The target is an acylphosphatase from Pseudomonadota.

Target sequence: MDSNSNAQARVARLIRVRGLVQGVGFRAACMRHARGLGIVGWVRNRSDGSVEALLLGAPELLDRMCAWLQGGVAGARVTGVEVEPAPLPDPAPSGFEMLPTR

Starting antibody Fv, each chain numbered sequentially: VH: QVQLVQSGAEVKKPGASVKVSCKASGYTFSFRMLNWVRQAPGQGLEWMGWIIPAVGLTNYAQKVQGRVTMTADTSTSTAYMDLRSLRSDDTAVYYCARDPLLSSLSSSSQYQVWGQGTTVTVSS VL: DIVMTQTPLSLSVTPGQPASISCKSSQSLDDGNGNSFLYWYLQKPGQPPQLLIYEASNRASGVPDRFSGSGSGTDFTLKISRVEAEDVGIYYCMQRPVIDSTFGQGTKVEIK

Computed backbone of the complex, before any changes:
Amino acid sequence: MDSNSNAQARVARLIRVRGLVQGVGFRAACMRHARGLGIVGWVRNRSDGSVEALLLGAPELLDRMCAWLQGGVAGARVTGVEVEPAPLPDPAPSGFEMLPTR
Amino acid sequence: QVQLVQSGAEVKKPGASVKVSCKASGYTFSFRMLNWVRQAPGQGLEWMGWIIPAVGLTNYAQKVQGRVTMTADTSTSTAYMDLRSLRSDDTAVYYCARDPLLSSLSSSSQYQVWGQGTTVTVSS
Amino acid sequence: DIVMTQTPLSLSVTPGQPASISCKSSQSLDDGNGNSFLYWYLQKPGQPPQLLIYEASNRASGVPDRFSGSGSGTDFTLKISRVEAEDVGIYYCMQRPVIDSTFGQGTKVEIK
């Protein structure tokens, strides 16, 4: 098992993506991109129409992921990406998953 | 303070290329979407495209697709717009502008910033 | 592409009087959550554009309260309750709900 997730540099960030972001394949695209960068966590729809994600990874990788969210999902129309620090969850997620709407 | 400072005016002949630079300061350049917009003399604003510097993702207006390349050098916080095969109707002031994309929850509208503009004149 | 149509294209206003500018889009700009992908800019003579209104009705920081935006769907309005000399310039609406952003043709506001 490769521990290249770099636990010593890993942080958590809570993300809120606003705009026309539901019903456009956003969560699936987000999951694929996060997994390609080695980011763990989750993504879900919120009842207010936004998409929420928890991202765990090296700060540089999280910065690239958040930059990508602005325009990387072809069917979405993003008006904002809000980023907040979050406490590292215990236990840490082992992968990246889609969660039920909340 | 957020600033976008553009390169100086250019005079070109039809068929040439022009490369306009846009140097950013006062924010994390790599992670914010940057737009290019032009304005021909006496005309309205025309969006040309955007770039997300950290990931190199671009989207170009259909009218200039195939003739434009937008790039960024994150080490110098500088974006570039390269327009090829220039025609007289490419004569315009070219602006870079930070996208107003970010959320209003953090007063993101306060950070809408445009460069001073670069006049490009294409004449024989 | 979404076509943005502004009316009038030019407006000559006595100082202190109201002004109203219409922007119509060829497609709905609603985001499904009560917001609209519609922005208003002012370009003063010799200057780059500056943001006035974001998401149809929200004033940008530092914009006087004599400016107000309204509308939804395909119909939007910018109102200036009392035009002042510093309000001279060209007003543009812009949309962002699709891949390409587009601007209206502009409305030139000048003082009589």

All structures and binding outcomes here are computed predictions, and none has been measured in an assay.

Once heavy V55->P and light D31->E are in place, the binder is predicted to bind far more loosely, so the starting design remains the baseline. Heavy V55, in CDR-H2, only grazes target R64 and W68, and light D31 grazes target L20. The mutant cannot be placed reliably on the target. Such faint contacts do not explain this, though proline may distort the loop.

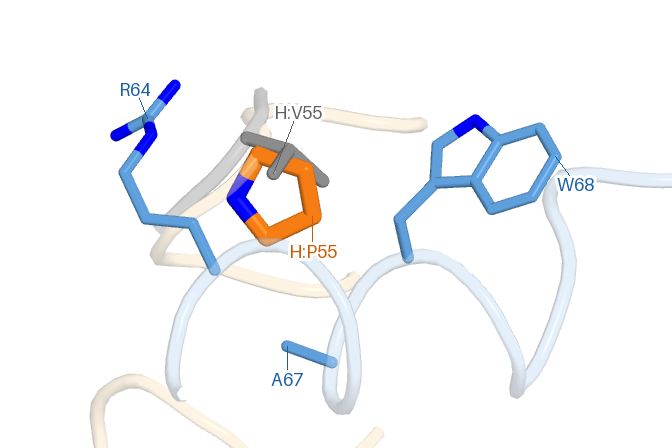
Heavy V55->P near target R64, A67 and W68, with the old side chain gray, the new one orange and the target blue. Throughout, dashed lines are the polar contacts of just the one model drawn; a bond that most other predictions lack is treated as absent in the text.

By the model's reckoning, the mutant with heavy R32->Q and L105->P is a far stronger binder, and it becomes the baseline. Heavy 32 skims target Q70 either way, while P105 rests against target E84, where leucine had no steady contact. Elsewhere in CDR-H3, L101 gains a backbone hydrogen bond with target V81, and L102 settles against target C66 and Q70, though light R96 loses its bond to target V78. Proline may steady CDR-H3 alongside the target's strand, but neither mutation is tested alone.

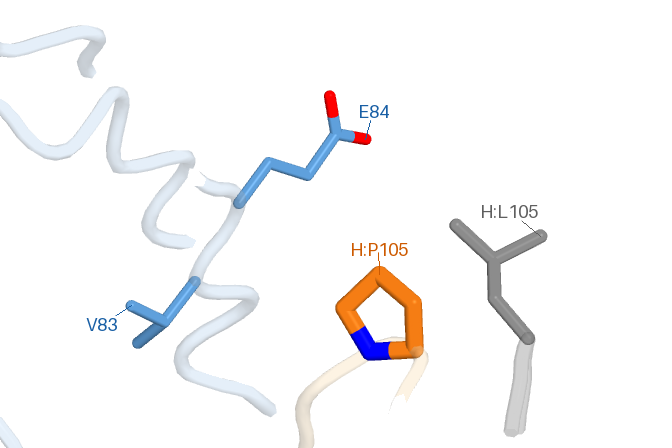
Heavy L105->P near target V83 and E84, with the old binder overlaid on the new pose.

Introduced together, heavy L102->G, heavy S103->N and light F37->L give a predicted affinity that is badly compromised, and the baseline stands. Heavy L102 bridges the target's helix (C66, Q70) and strand (V81), heavy S103 pairs its backbone with target V81 and V83, and light F37 covers target G19, L20, R77 and T79. No dependable pose remains, plausibly because two hydrophobic contacts shrink at once.

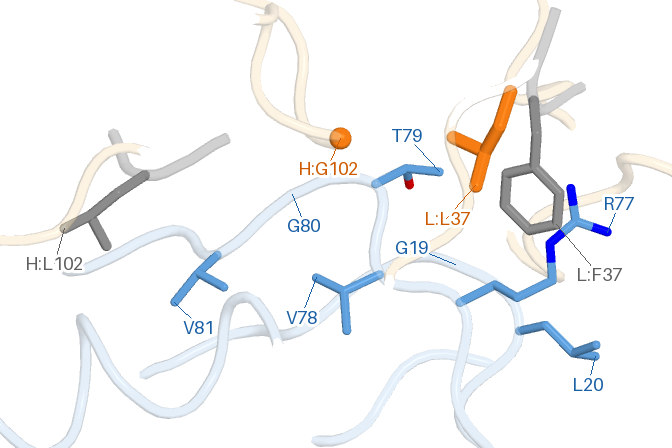
Light F37->L and heavy L102->G overlaid on the baseline pose, near target G19, L20 and R77 to V81.

Next come heavy L102->T and S104->V. They greatly hurt predicted binding and are dropped. The mutant's position on the target is uncertain. Heavy S104 only brushes target V83, so the likelier cause is a shorter, polar threonine where leucine meets target C66, Q70 and V81.

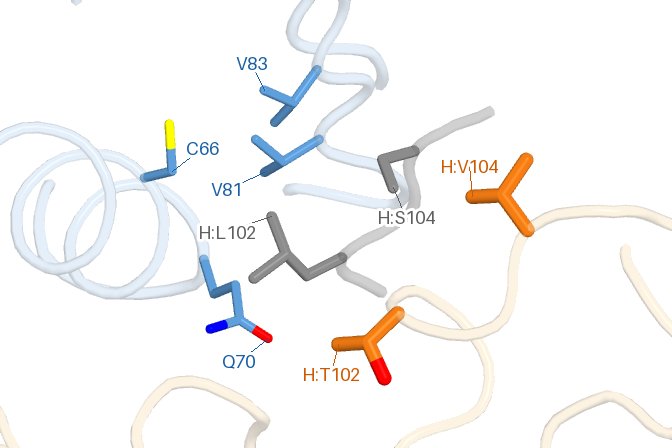
Heavy L102->T and S104->V overlaid on the baseline pose, near target C66, Q70, V81 and V83.

With heavy F31->Y, heavy L101->V and light R96->Y, the binder is expected to hold the target far more loosely, and the baseline is unchanged. Heavy F31 lies along target D63, R64 and A67, heavy L101 contacts target Q70, T79 and V81, and light R96 is peripheral. The mutant yields no trustworthy complex, so blame cannot be assigned.

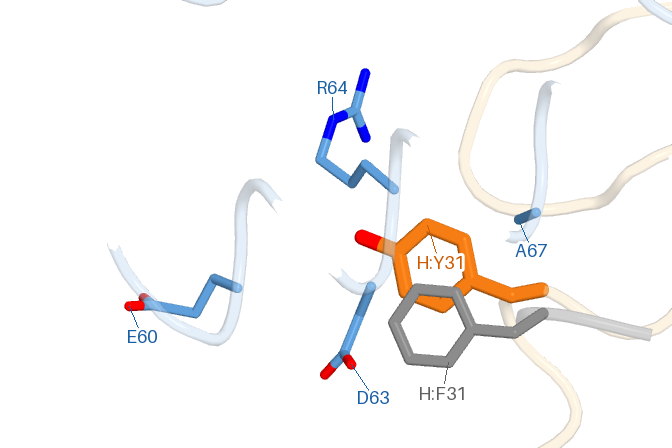
Heavy F31->Y overlaid on the baseline pose, near target E60, D63, R64 and A67.

The model rates heavy L102->F with light I99->T a weaker binder, and neither is kept. Phenylalanine reaches the same target residues as leucine, but heavy I52 loses touch with target Q70. Light 99 has no stable contact before or after. The ring may be too bulky to seat as leucine does.

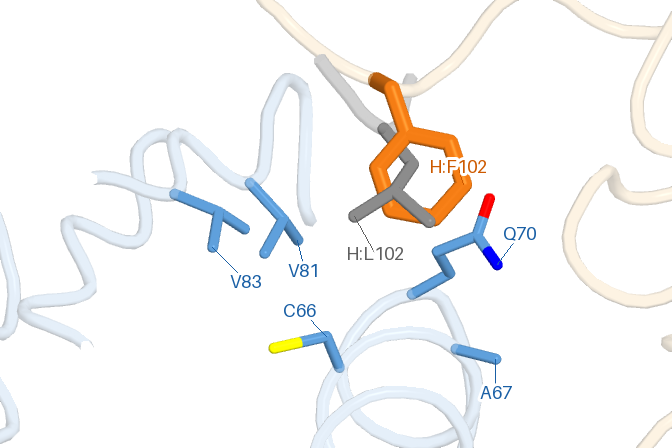
Heavy L102->F near target C66, A67, Q70, V81 and V83.

Heavy I52->L, heavy L57->I and light N33->R give a predicted affinity that is roughly conserved, so the baseline stays. Heavy 52 keeps target Q70 but loses A67, which heavy V55 picks up along with W68. Heavy 57 remains marginal. Light 33 trades a hydrogen bond to the target's D48 backbone for contact with the like-charged target R18. Gains and losses may cancel.

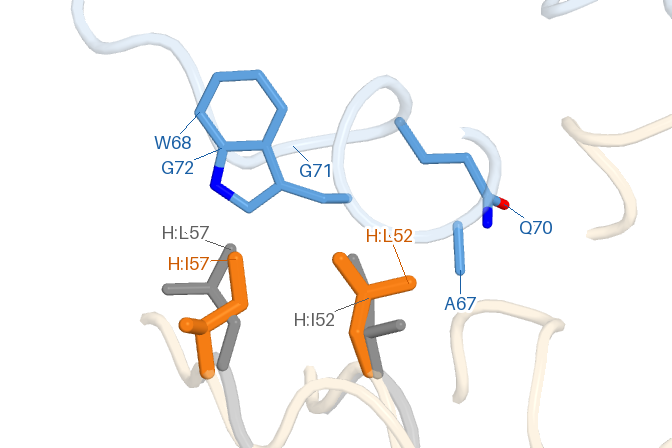
Heavy I52->L and L57->I near target A67, W68, Q70, G71 and G72.

Consider heavy L102->S and light S28->Y. They sharply hurt predicted binding and are discarded. No reliable pose emerges. Light S28 hardly reaches target R77, so suspicion again falls on heavy 102, where a small polar side chain would leave target C66 and V81 uncovered.

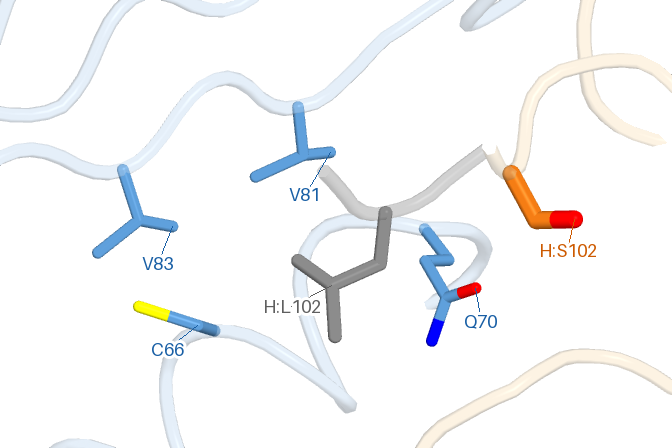
Heavy L102->S overlaid on the baseline pose, near target C66, Q70, V81 and V83.

Once heavy L57->A, heavy L102->M and light L29->I are made, predicted binding is far looser, and the baseline holds. Methionine keeps target C66 and V81 but exchanges Q70 for V83. Heavy 57 loses its faint contacts around target G71, while light 29 still skims target R77. Hydrophobicity alone may not suffice at heavy 102, although these modest shifts do not fully explain so large a drop.

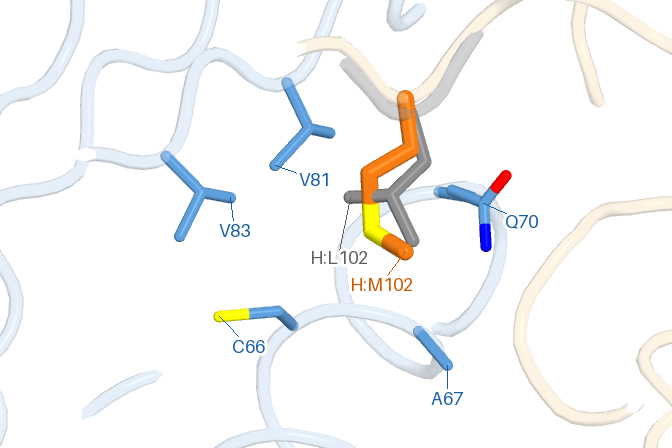
Heavy L102->M near target C66, A67, Q70, V81 and V83.

As modelled, the mutant with heavy M33->K and S103->K is a stronger binder, and it becomes the baseline. Heavy 33 keeps its backbone hydrogen bond to target Q70, and lysine's side chain adds a bond to that residue's backbone, which methionine cannot donate. Heavy K103 preserves the backbone pairing with target V81 and V83, and light P97 gains contact with target T79. The added bond is a plausible, though not isolated, cause.

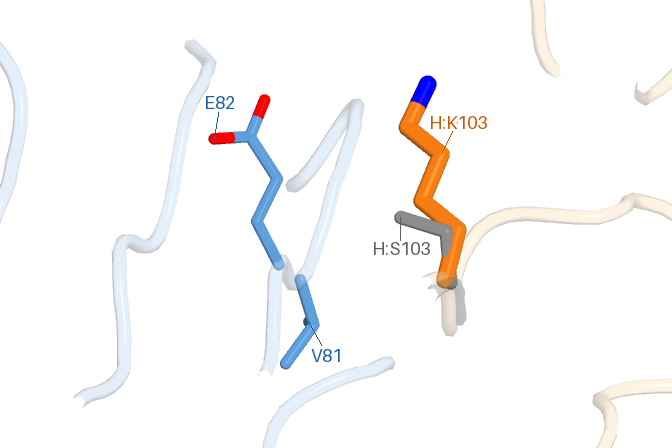
Heavy S103->K near target V81 and E82.

Introducing heavy A54->L, heavy L101->T and light P97->L improves the computed affinity, and all are carried forward. Where alanine only grazed target R64, heavy L54 lies across target D63, R64 and A67 and hydrogen-bonds to R64 through its backbone. Heavy T101 retains leucine's contacts and adds target V78 and G80. Light 97 gives up target T79, and heavy F31 gives up target A67. Fuller coverage of helix and strand probably outweighs these losses.

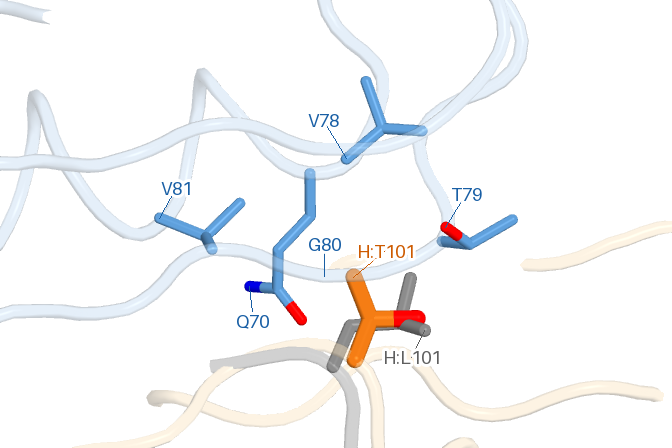
Heavy L101->T near target Q70 and V78 to V81.

Now take heavy F31->S, I52->D and S104->T. They severely hurt predicted binding and are not kept. The model cannot settle on a pose. Heavy F31 leans on target D63 and heavy I52 on target A67 and Q70, whereas heavy S104 contributes little contact. Losing the ring and putting a charge against target A67 could both be costly.

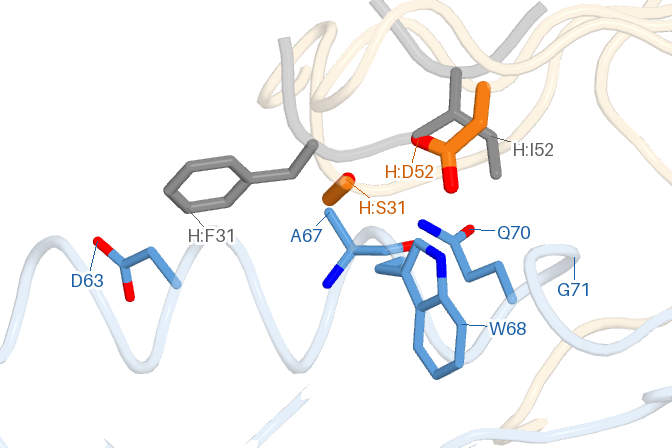
Heavy I52->D and F31->S overlaid on the baseline pose, near target D63, A67, W68, Q70 and G71.

With heavy L102->I, light R96->Y and light L97->Y in place, the binder is predicted to bind about as before, leaving the baseline unchanged. Isoleucine keeps target Q70 but loses C66 and V81. In CDR-L3, Y96 contacts and hydrogen-bonds to target R77, and Y97 meets target L20. Light Y39 also bonds to target R77, so light-chain gains may offset the heavy-chain loss.

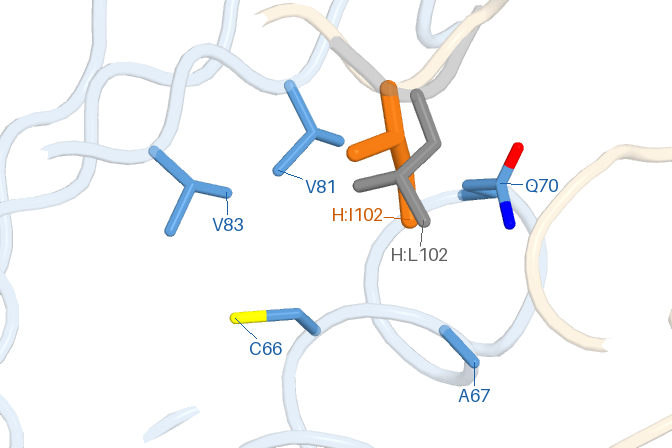
Heavy L102->I near target C66, A67, Q70, V81 and V83.

By the model's estimate, heavy Q32->M, heavy L57->T and light D31->R make a far weaker binder, and they are dropped. Heavy 32 stays marginal and light R31 gains target L20, but heavy 57 draws away from target G71. Nearby, heavy L54 loses its contact with target D63 and its bond to R64, and heavy V55 shifts from target R64 to W68. CDR-H2 appears to slip along the helix, perhaps for want of a larger hydrophobic residue at 57.

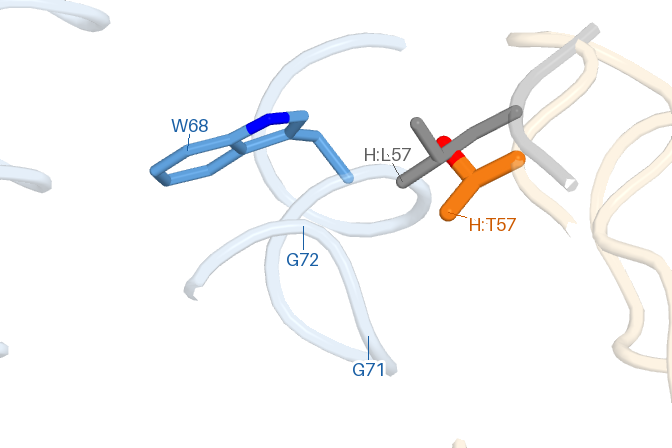
Heavy L57->T near target W68, G71 and G72.

Heavy F31->H, S104->K and P105->L leave predicted affinity about level, and the baseline is retained. Histidine keeps phenylalanine's contacts and adds a hydrogen bond to target D63. Heavy 104 still only brushes target V83, and L105 touches target E84. Proline at 105 therefore seems dispensable in this combination.

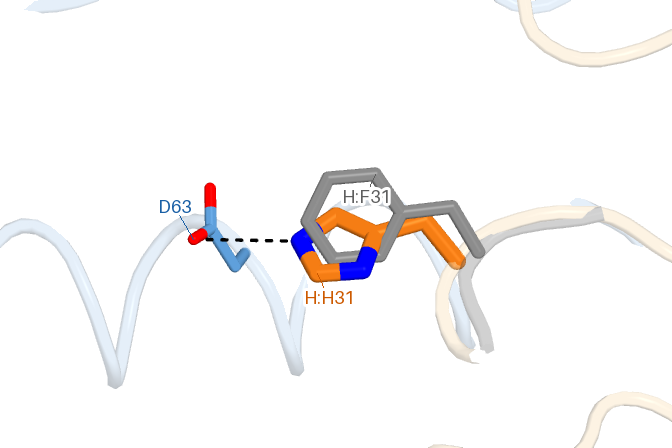
Heavy F31->H beside target D63.

Turn to heavy F31->L, light N33->Y and light R96->K. They help predicted binding and join the baseline. Heavy L31 preserves the contact with target D63 and the backbone bond to Q70, and light 96 remains just within reach of target R77. In CDR-L1, N33 only skimmed target G49, whereas tyrosine lies against target D48 and G49 and hydrogen-bonds to Q22. That extra reach is the likeliest source of the gain.

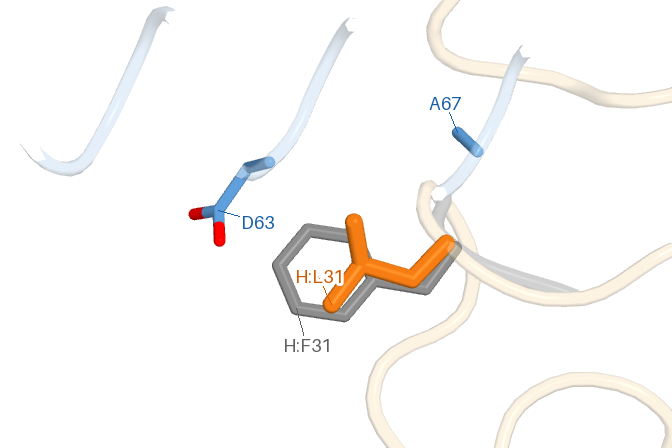
Heavy F31->L near target D63 and A67.

Once heavy L102->I, light F37->L and light L97->I are added, predicted binding is much the same, and the baseline stays. Heavy I102 holds target C66 and Q70 but not V81. Light L37 keeps only target T79, while light I97 takes over target L20, which may compensate. Heavy V55 gains target A67 as heavy L57 loses G71.

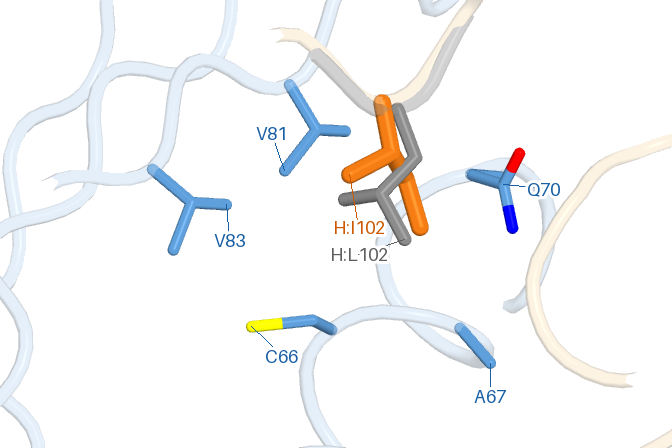
Heavy L102->I among target C66, A67, Q70, V81 and V83.

The best design overall carries heavy F31->L, R32->Q, M33->K, A54->L, L101->T, S103->K and L105->P, with light N33->Y, R96->K and P97->L. It has a confidently modelled interface and is predicted to bind far better than the starting design.

Final sequence: VH: QVQLVQSGAEVKKPGASVKVSCKASGYTFSLQKLNWVRQAPGQGLEWMGWIIPLVGLTNYAQKVQGRVTMTADTSTSTAYMDLRSLRSDDTAVYYCARDPTLKSPSSSSQYQVWGQGTTVTVSS VL: DIVMTQTPLSLSVTPGQPASISCKSSQSLDDGYGNSFLYWYLQKPGQPPQLLIYEASNRASGVPDRFSGSGSGTDFTLKISRVEAEDVGIYYCMQKLVIDSTFGQGTKVEIK

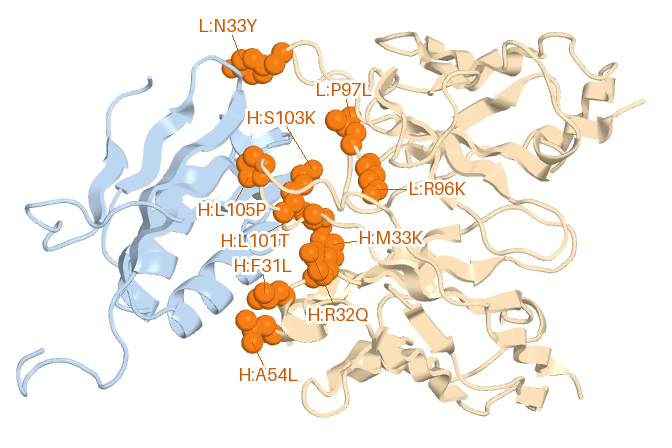
The final complex, with the target pale blue, the binder pale orange and the changed side chains as orange spheres.

The predictions favor a binder that grips both the target's D63 to Q70 helix and the strand around V81. Heavy 102 bridges them and does best as leucine, with isoleucine tolerated alongside light-chain changes. Heavy T101 and K103 pair with the strand through their backbones. Along the helix, the predictions favor lysine at heavy 33 to bond with target Q70, leucine at heavy 31 and 54, and sizeable aliphatic residues at heavy 52 and 57. On the light chain, they favor Y33 reaching target Q22, and hydrophobic cover for target L20 and T79, supplied by F37.

Since every mutant combines mutations, the cautions are inferences: avoid small, polar, aromatic or unbranched residues at heavy 102, aspartate at heavy 52, proline at heavy 55, smaller residues at heavy 57, and serine or tyrosine at heavy 31.